# Nanobody substitutions at the surface of a DUF559 domain-containing protein

The target was a DUF559 domain-containing protein: MQRQWTRARQLRNASTDAERRLWYFLRRRQLAGHRFRRQYPLAGYIVDFICVPARLVIELDGGQHLDAIEYDERRSAALQREGYRVLRFWNDDVLLRTDDVMREIFRVLEEKSEA

The starting nanobody, numbered sequentially along its chain: QVQLVETGGGLVQAGGSLRLSCAASGRTSSIGNMAWFRQAPGTEREFVALISVAGGTRYADSVKGRFVISRDNDKNMAYLQMNSLKSEDTAIYYCGARLYTKRPGDGGPERYDYWGQGTQVTVSS

Backbone model:
Amino acid sequence: MQRQWTRARQLRNASTDAERRLWYFLRRRQLAGHRFRRQYPLAGYIVDFICVPARLVIELDGGQHLDAIEYDERRSAALQREGYRVLRFWNDDVLLRTDDVMREIFRVLEEKSEA
Amino acid sequence: QVQLVETGGGLVQAGGSLRLSCAASGRTSSIGNMAWFRQAPGTEREFVALISVAGGTRYADSVKGRFVISRDNDKNMAYLQMNSLKSEDTAIYYCGARLYTKRPGDGGPERYDYWGQGTQVTVSS
Repeated sequence: MQRQWTRARQLRNASTDAERRLWYFLRRRQLAGHRFRRQYPLAGYIVDFICVPARLVIELDGGQHLDAIEYDERRSAALQREGYRVLRFWNDDVLLRTDDVMREIFRVLEEKSEA
Repeated sequence: QVQLVETGGGLVQAGGSLRLSCAASGRTSSIGNMAWFRQAPGTEREFVALISVAGGTRYADSVKGRFVISRDNDKNMAYLQMNSLKSEDTAIYYCGARLYTKRPGDGGPERYDYWGQGTQVTVSS
């Protein structure tokens, strides 16, 4: 029990750190003028980050003790029905490979809609 | 629609090396994680390695330190460098791709959206 509580705190701390790190680079239209918002209600869910004009949602994932496959599929389907693309990154990628994460977000933002 | 084609399989002596390649074509801009799985006769498809779009990697314990996964996002390629091969590595190796809309996690083969046809790797003792 004590070990499990400590692990849960470590996972929450890493998730918070990743969210703050990514927000630092997304805020104030720093990424090619795109406006992001965080903790945004959409389709009955609260999404981590969103750019409404680009219809892009970004979600961060710690990888353990998280949602069931069915919940993930329902969530993704609901967001896609609203016309949103969803990018998902591991917290470790955000914390350790931030430049690669930002490059991918930029690529998706600049990508034209596929037919 | 994404098509995946594996190459680089073959026959090799134990202790040898092979490099597998996976070429993706079609609507590749939707691809997130890419992975390698393997399957020996009479077994289930087994996870080998995965690589996220940002370059994060995970490996099965049985291949850590011997196999290295990499990718080239500009060329839509994933690679598996297999060193110090053992007879237990004999299998058909499959490349899998997972759409961005799915969580990146370590899930089994059911969490991958596209598969190649596989390439045979045979390690002689």

All structures and changes in binding were computed, not measured.

## CDR2 and the CDR3 tip

Round 1 introduced V53G, G56D and R103H into the starting binder, the initial reference. Val53 had packed against target Phe89 and Glu104, Gly56 had grazed target Asp93, and Arg103 had formed salt bridges with target Asp61 and Asp72. Predicted binding deteriorated sharply, with no reliable pose. Lost packing or charge repulsion could have contributed.

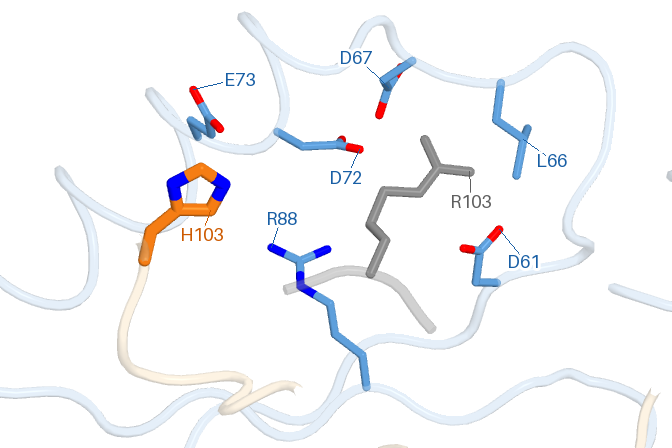
R103H overlaid on the earlier pose near target Asp61 and Asp72, with the old side chain gray, the new orange and target residues blue. Dashes in these pictures mark polar contacts in a single prediction; only those that persist from model to model count as bonds in the text.

Round 2 combined R27H, G56Y and R58T. Arg27 had brushed target Glu114, while Gly56 lay near target Trp90 and Arg58 rested on it. Engagement was predicted to be severely impaired. No dependable pose emerged, possibly because tyrosine crowded the glycine site.

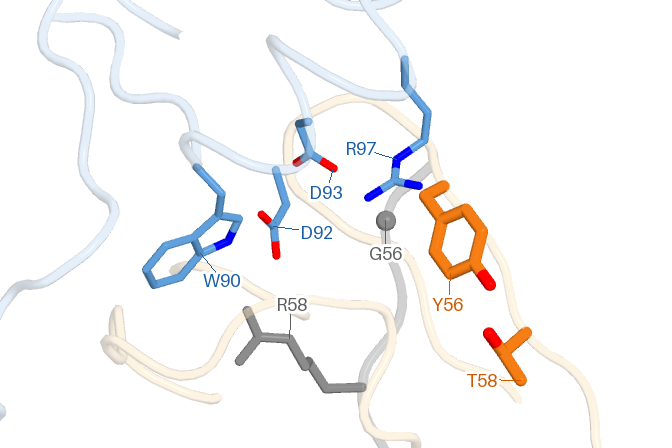
G56Y and R58T beside target Trp90, Asp93 and Arg97.

Round 3 tested K102R, R103A and P104N in CDR3. Lys102 had grazed target Arg88, Arg103 had paired with the target aspartates, and Pro104 had contacted target Asp61 and Trp90. The modelled variant performed on par with the reference, which was retained. Arg102 formed a salt bridge with target Glu73, perhaps offsetting those lost at position 103.

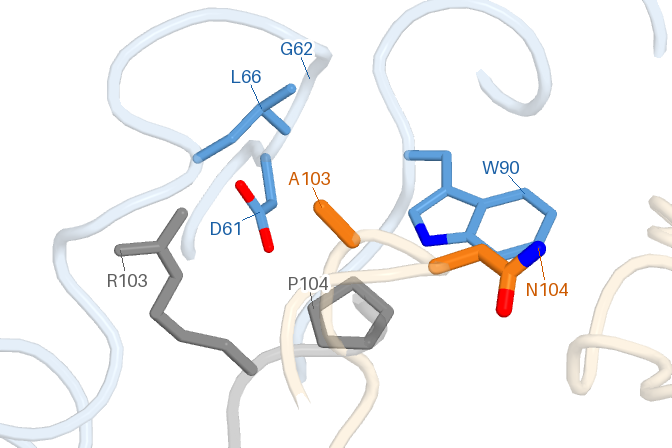
R103A and P104N near target Asp61 and Trp90, with the old binder overlaid on the new pose.

Round 4 paired R103A, again removing the salt bridges, with R58K beside target Trp90 and T101S. Thr101 had touched target Gln80 and made backbone hydrogen bonds to target Ser76 and Arg88. Predicted binding appeared enhanced, and the variant became the reference. Ser101 kept those bonds and packed against target Val86, while binder Tyr100 gained a backbone-to-backbone hydrogen bond with target Arg88. Smaller side chains may have let CDR3 settle against this strand.

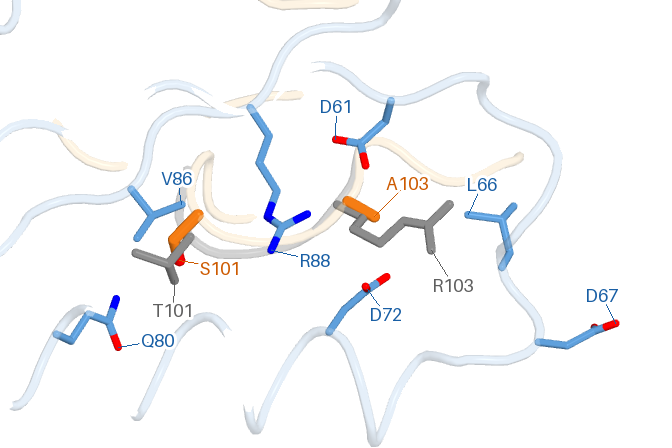
T101S and R103A among target Asp61, Asp72, Val86 and Arg88.

## Around target Trp90 and Ile69

Round 5 made N33Y and S52G. Asn33 had skimmed target Trp90, whereas Ser52 had packed against it and hydrogen-bonded to target Asp93. The pair pushed predicted binding steeply downward, leaving no credible pose. Losing the serine hydroxyl or adding a bulky ring might explain this.

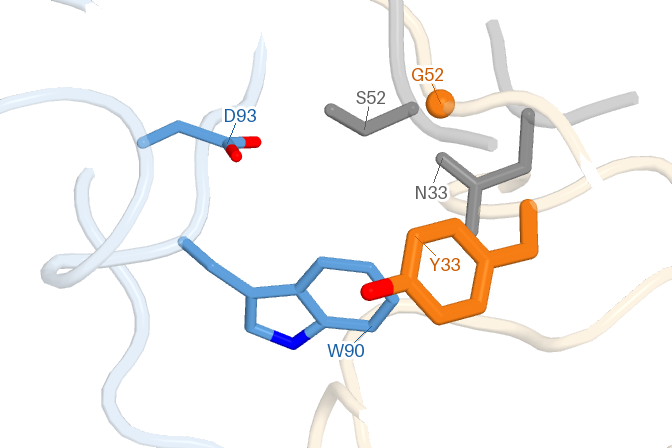
S52G and N33Y beside target Trp90 and Asp93.

Round 6 introduced G56E, G105A and R111Y. Both glycines had lightly touched target Trp90, and Arg111 had lain against target Leu66 and Ile69. Computed binding deteriorated greatly, and the variant could not be placed with confidence. Glu56 may have been repelled by target Asp93.

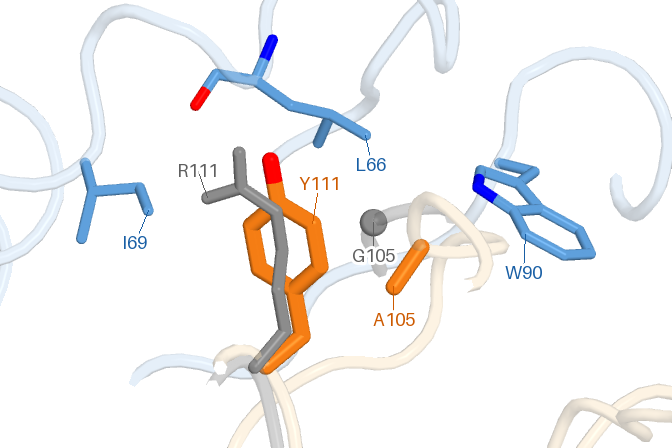
R111Y and G105A overlaid on the earlier pose near target Leu66, Ile69 and Trp90.

Round 7 combined D106N, at a position without steady contact, with R111Q, at the residue covering target Leu66 and Ile69. Engagement was predicted to be impaired. Gln111 retained only target Ile69, although Asn106 reached target Leu66. Arginine's length or charge may have suited this acid-flanked patch better.

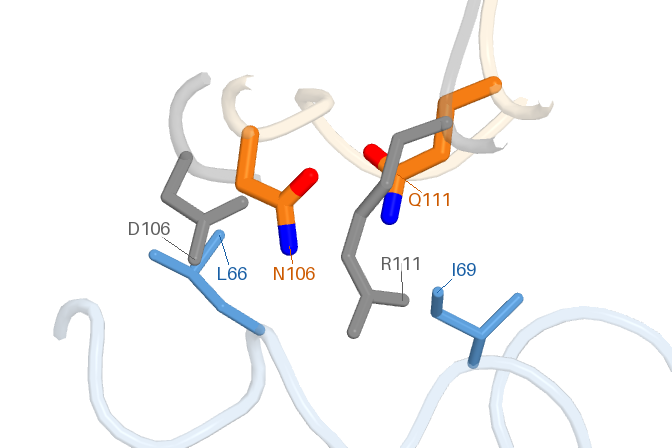
R111Q and D106N beside target Leu66 and Ile69.

Round 8 tested P104D and G105Y, where proline had packed against target Asp61 and Trp90 and glycine had grazed the latter. The modelled variant performed about as well as the reference and was not adopted. Asp104 preserved the packing and hydrogen-bonded to both residues, while Tyr105 made no lasting contact, suggesting a tolerant stretch of loop.

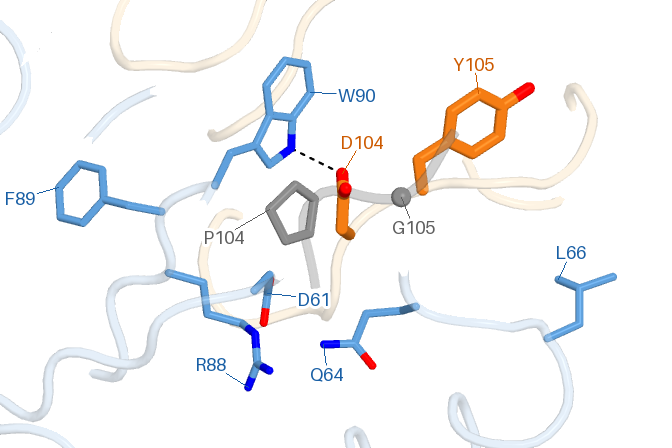
P104D and G105Y near target Asp61 and Trp90.

Round 9 made S52N and R111I, replacing the binder's partners for target Asp93 and Ile69, respectively. Predicted binding appeared greatly diminished, with no trustworthy pose. Together with round 5, this suggested that position 52 needed both serine's small size and its hydroxyl, although neither round isolated it.

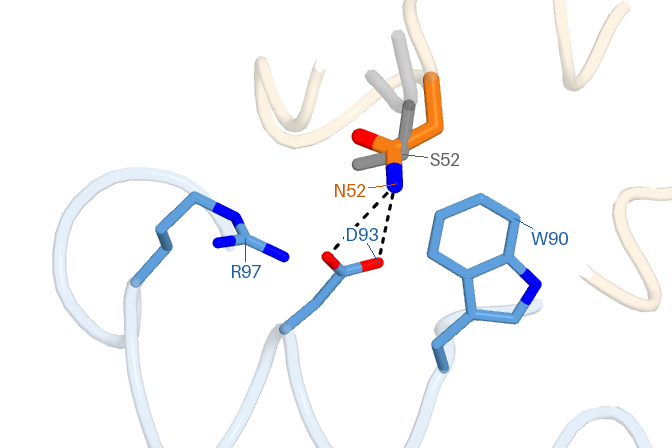
S52N near target Trp90, Asp93 and Arg97.

## The CDR3 flanks and the strand at target Leu87

Round 10 introduced R98Y, G107P and G108S, all at CDR3 positions lacking steady target contact. They pushed predicted binding upward and were carried into a new reference. The new residues also stayed clear, but binder Tyr100 reached target Val108 and binder Arg111 formed a salt bridge with target Glu73. Replacing flexible glycines may have steadied the loop.

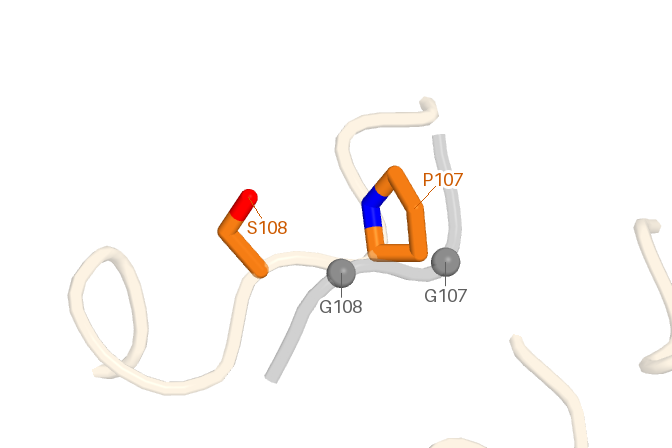
G107P and G108S, with no target residue close enough to draw.

Round 11 combined G55N, T57H and Y100V. Gly55 had grazed target Asp93 and Arg97, Thr57 had grazed target Trp90, and Tyr100 had covered target Val86, Leu87 and Val108. Predicted binding deteriorated. Asn55 hydrogen-bonded to target Asp100, but Val100 kept only target Leu87, and binder Ser29 lost its hydrogen bonds. Valine was probably too small to span the hydrophobic patch.

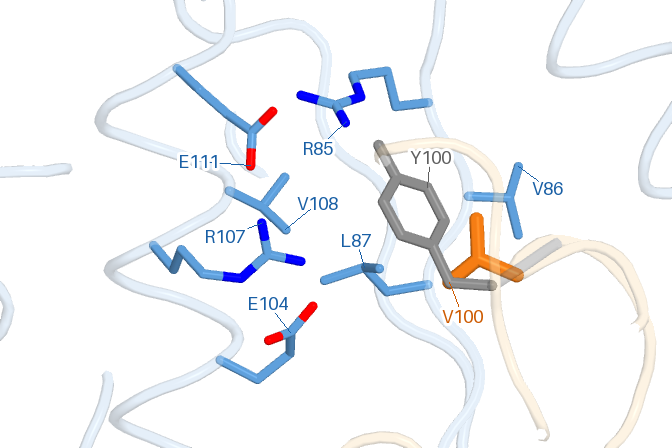
Y100V facing target Val86, Leu87 and Val108.

Round 12 made A54L, G56R and T57G. Ala54 had packed against target Asp93 and Asp100, Gly56 had made a backbone hydrogen bond to target Asp93, and Thr57 had brushed target Trp90. Engagement was expected to be badly impaired, and no reliable pose was found. Since even a positive residue at 56 featured in such a loss, crowding seemed a likelier common cause than charge.

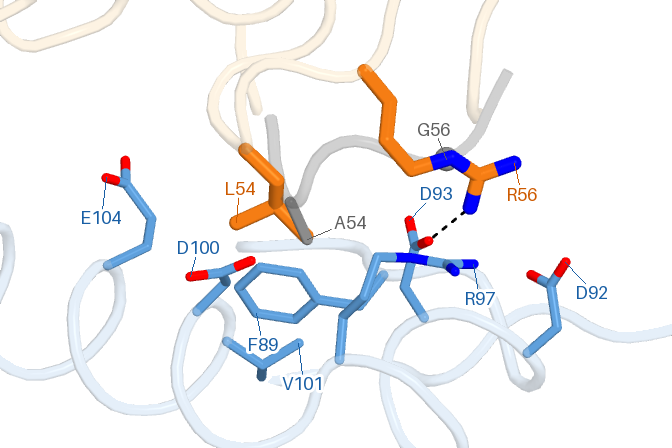
A54L and G56R near target Asp93, Arg97 and Asp100.

Round 13 tested R27K and A103F. Arg27 had by then formed a salt bridge with target Glu114, and Ala103 had skimmed target Asp61, Asp72 and Arg88. The modelled variant performed far worse than the reference. Lys27 lost the bridge, and Phe103 pressed against target Asp61 and Arg88, a charged site probably ill suited to a nonpolar ring.

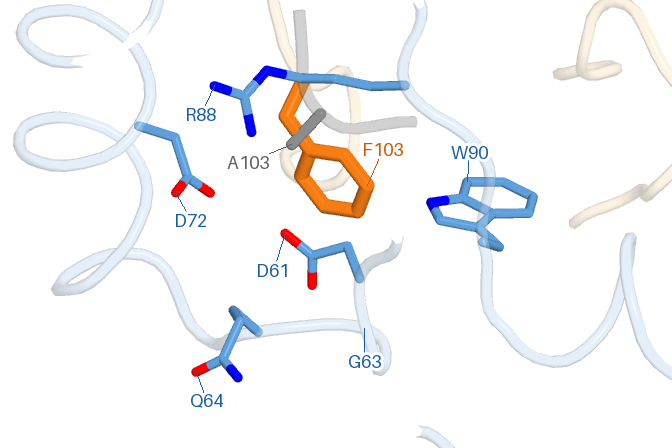
A103F among target Asp61, Asp72 and Arg88.

## CDR1 and the neighbouring loops

Round 14 introduced S29N and Y98M. Ser29 had hydrogen-bonded to target Arg107 and Glu111, while Tyr98 had made no steady contact. Predicted binding appeared enhanced, and this variant became the reference. Asn29 kept the bonds and also packed against target Glu111, and binder Ala103 settled against target Asp72. Met98 remained out of contact but could have acted through loop shape.

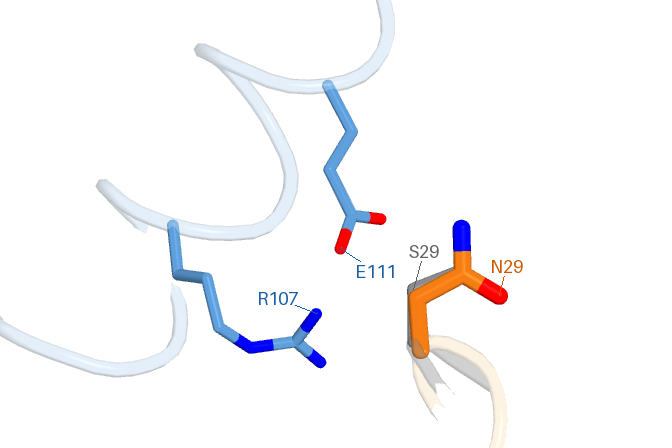
S29N beside target Arg107 and Glu111.

Round 15 combined A54R, A103R and P104I. Ala54 had contacted target Asp93 and Asp100, Ala103 target Asp72, and Pro104 target Asp61 and Trp90. The set drove predicted binding far downward, without a convincing pose. Because the starting binder had accommodated Arg103, bulk at position 54 or 104 was the likelier cause.

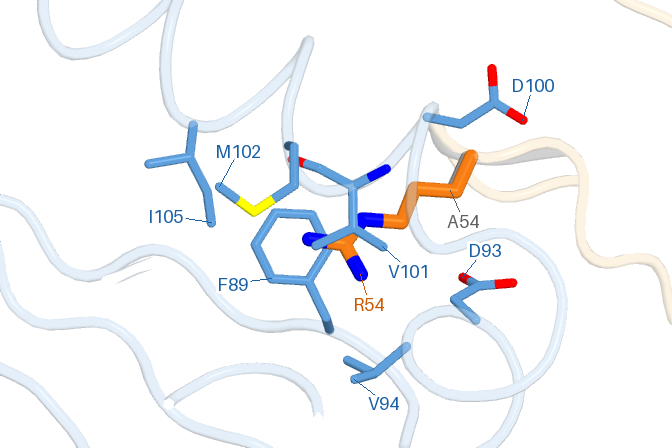
A54R overlaid on the earlier pose near target Phe89, Asp93 and Asp100.

Round 16 made N29W, A54N and G56Q. Asn29 had bonded to target Arg107 and Glu111, while Ala54 and Gly56 had sat against target Asp93. Computed binding deteriorated sharply, and no pose was dependable. Enlarging the CDR2 turn may again have caused crowding, although Trp29 could also have contributed.

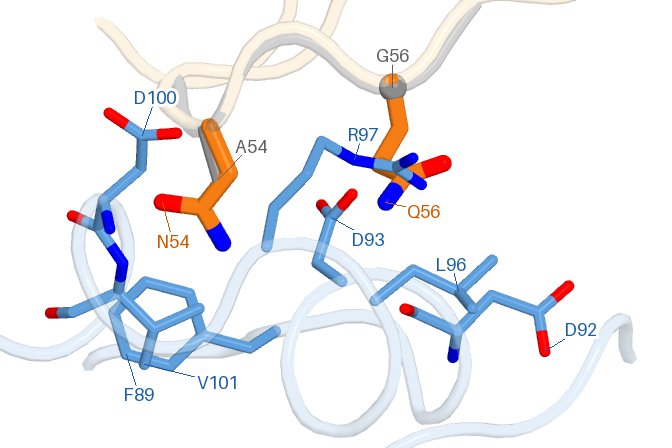
A54N and G56Q overlaid on the earlier pose near target Asp93, Arg97 and Asp100.

Round 17 tested N29S, at the partner of target Arg107 and Glu111, with G105Y, where glycine had brushed target Gln64 and Trp90. Engagement was predicted to be preserved, and the reference stood. Ser29 lost contact with target Glu111, while Tyr105 packed against target Asp61, Gly63 and Trp90. These effects may have cancelled, or both may have been small.

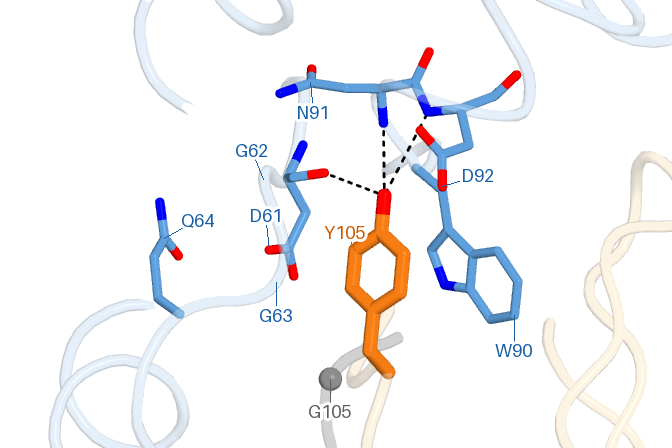
G105Y near target Asp61, Gly63 and Trp90.

Round 18 introduced L50R and Y100S. Leu50 had rested on target Trp90, and Tyr100 on target Val86, Leu87 and Val108. The modelled variant performed worse than the reference. Arg50 still touched the tryptophan, and Ser100 kept the backbone bond to target Arg88 but lost the hydrophobic packing. As in round 11, the missing ring probably mattered.

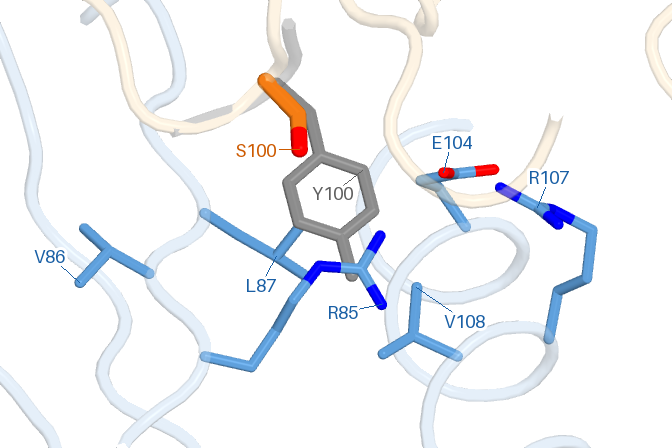
Y100S facing target Val86, Leu87 and Val108.

## Requirements of the interface

The best design, from round 14, carried S29N, R58K, R98M, T101S, R103A, G107P and G108S. It had a confidently modelled interface and was predicted to bind far better than the starting nanobody.

Its sequence was: QVQLVETGGGLVQAGGSLRLSCAASGRTNSIGNMAWFRQAPGTEREFVALISVAGGTKYADSVKGRFVISRDNDKNMAYLQMNSLKSEDTAIYYCGAMLYSKAPGDPSPERYDYWGQGTQVTVSS

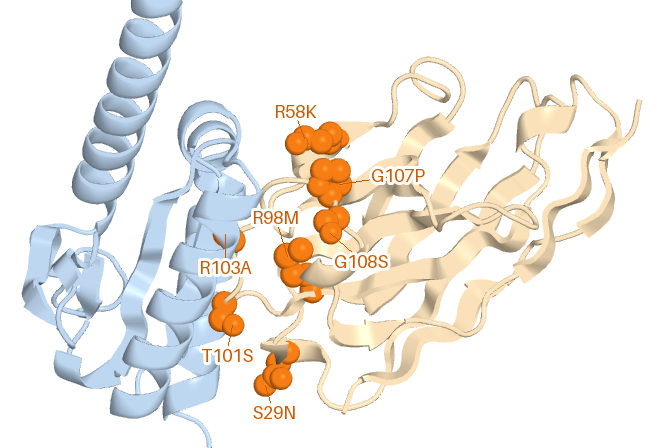
The final complex, with the target pale blue, the binder pale orange and side chains differing from the start as orange spheres.

Because substitutions were always grouped, individual preferences remained inferences. In the binder's CDR3, the predictions favored a large aromatic residue at 100 over target Val86, Leu87 and Val108, small residues at 101 and 103 with backbone bonding to target Arg88 nearby, and arginine at 111 against target Ile69 and Glu73. Pro107 and Ser108 possibly supported this arrangement, while positions 104 and 105 tolerated some variation.

Elsewhere in the binder, the predictions favored a small hydrogen-bonding residue at 29 facing target Arg107 and Glu111, hydrophobic Leu50 and Val53 against target Trp90 and Phe89, and a compact turn of Ser52, Ala54 and Gly56 around target Asp93. They argued against enlarging that turn, replacing Ser52 or Arg111, shrinking Tyr100, or placing a ring at 103.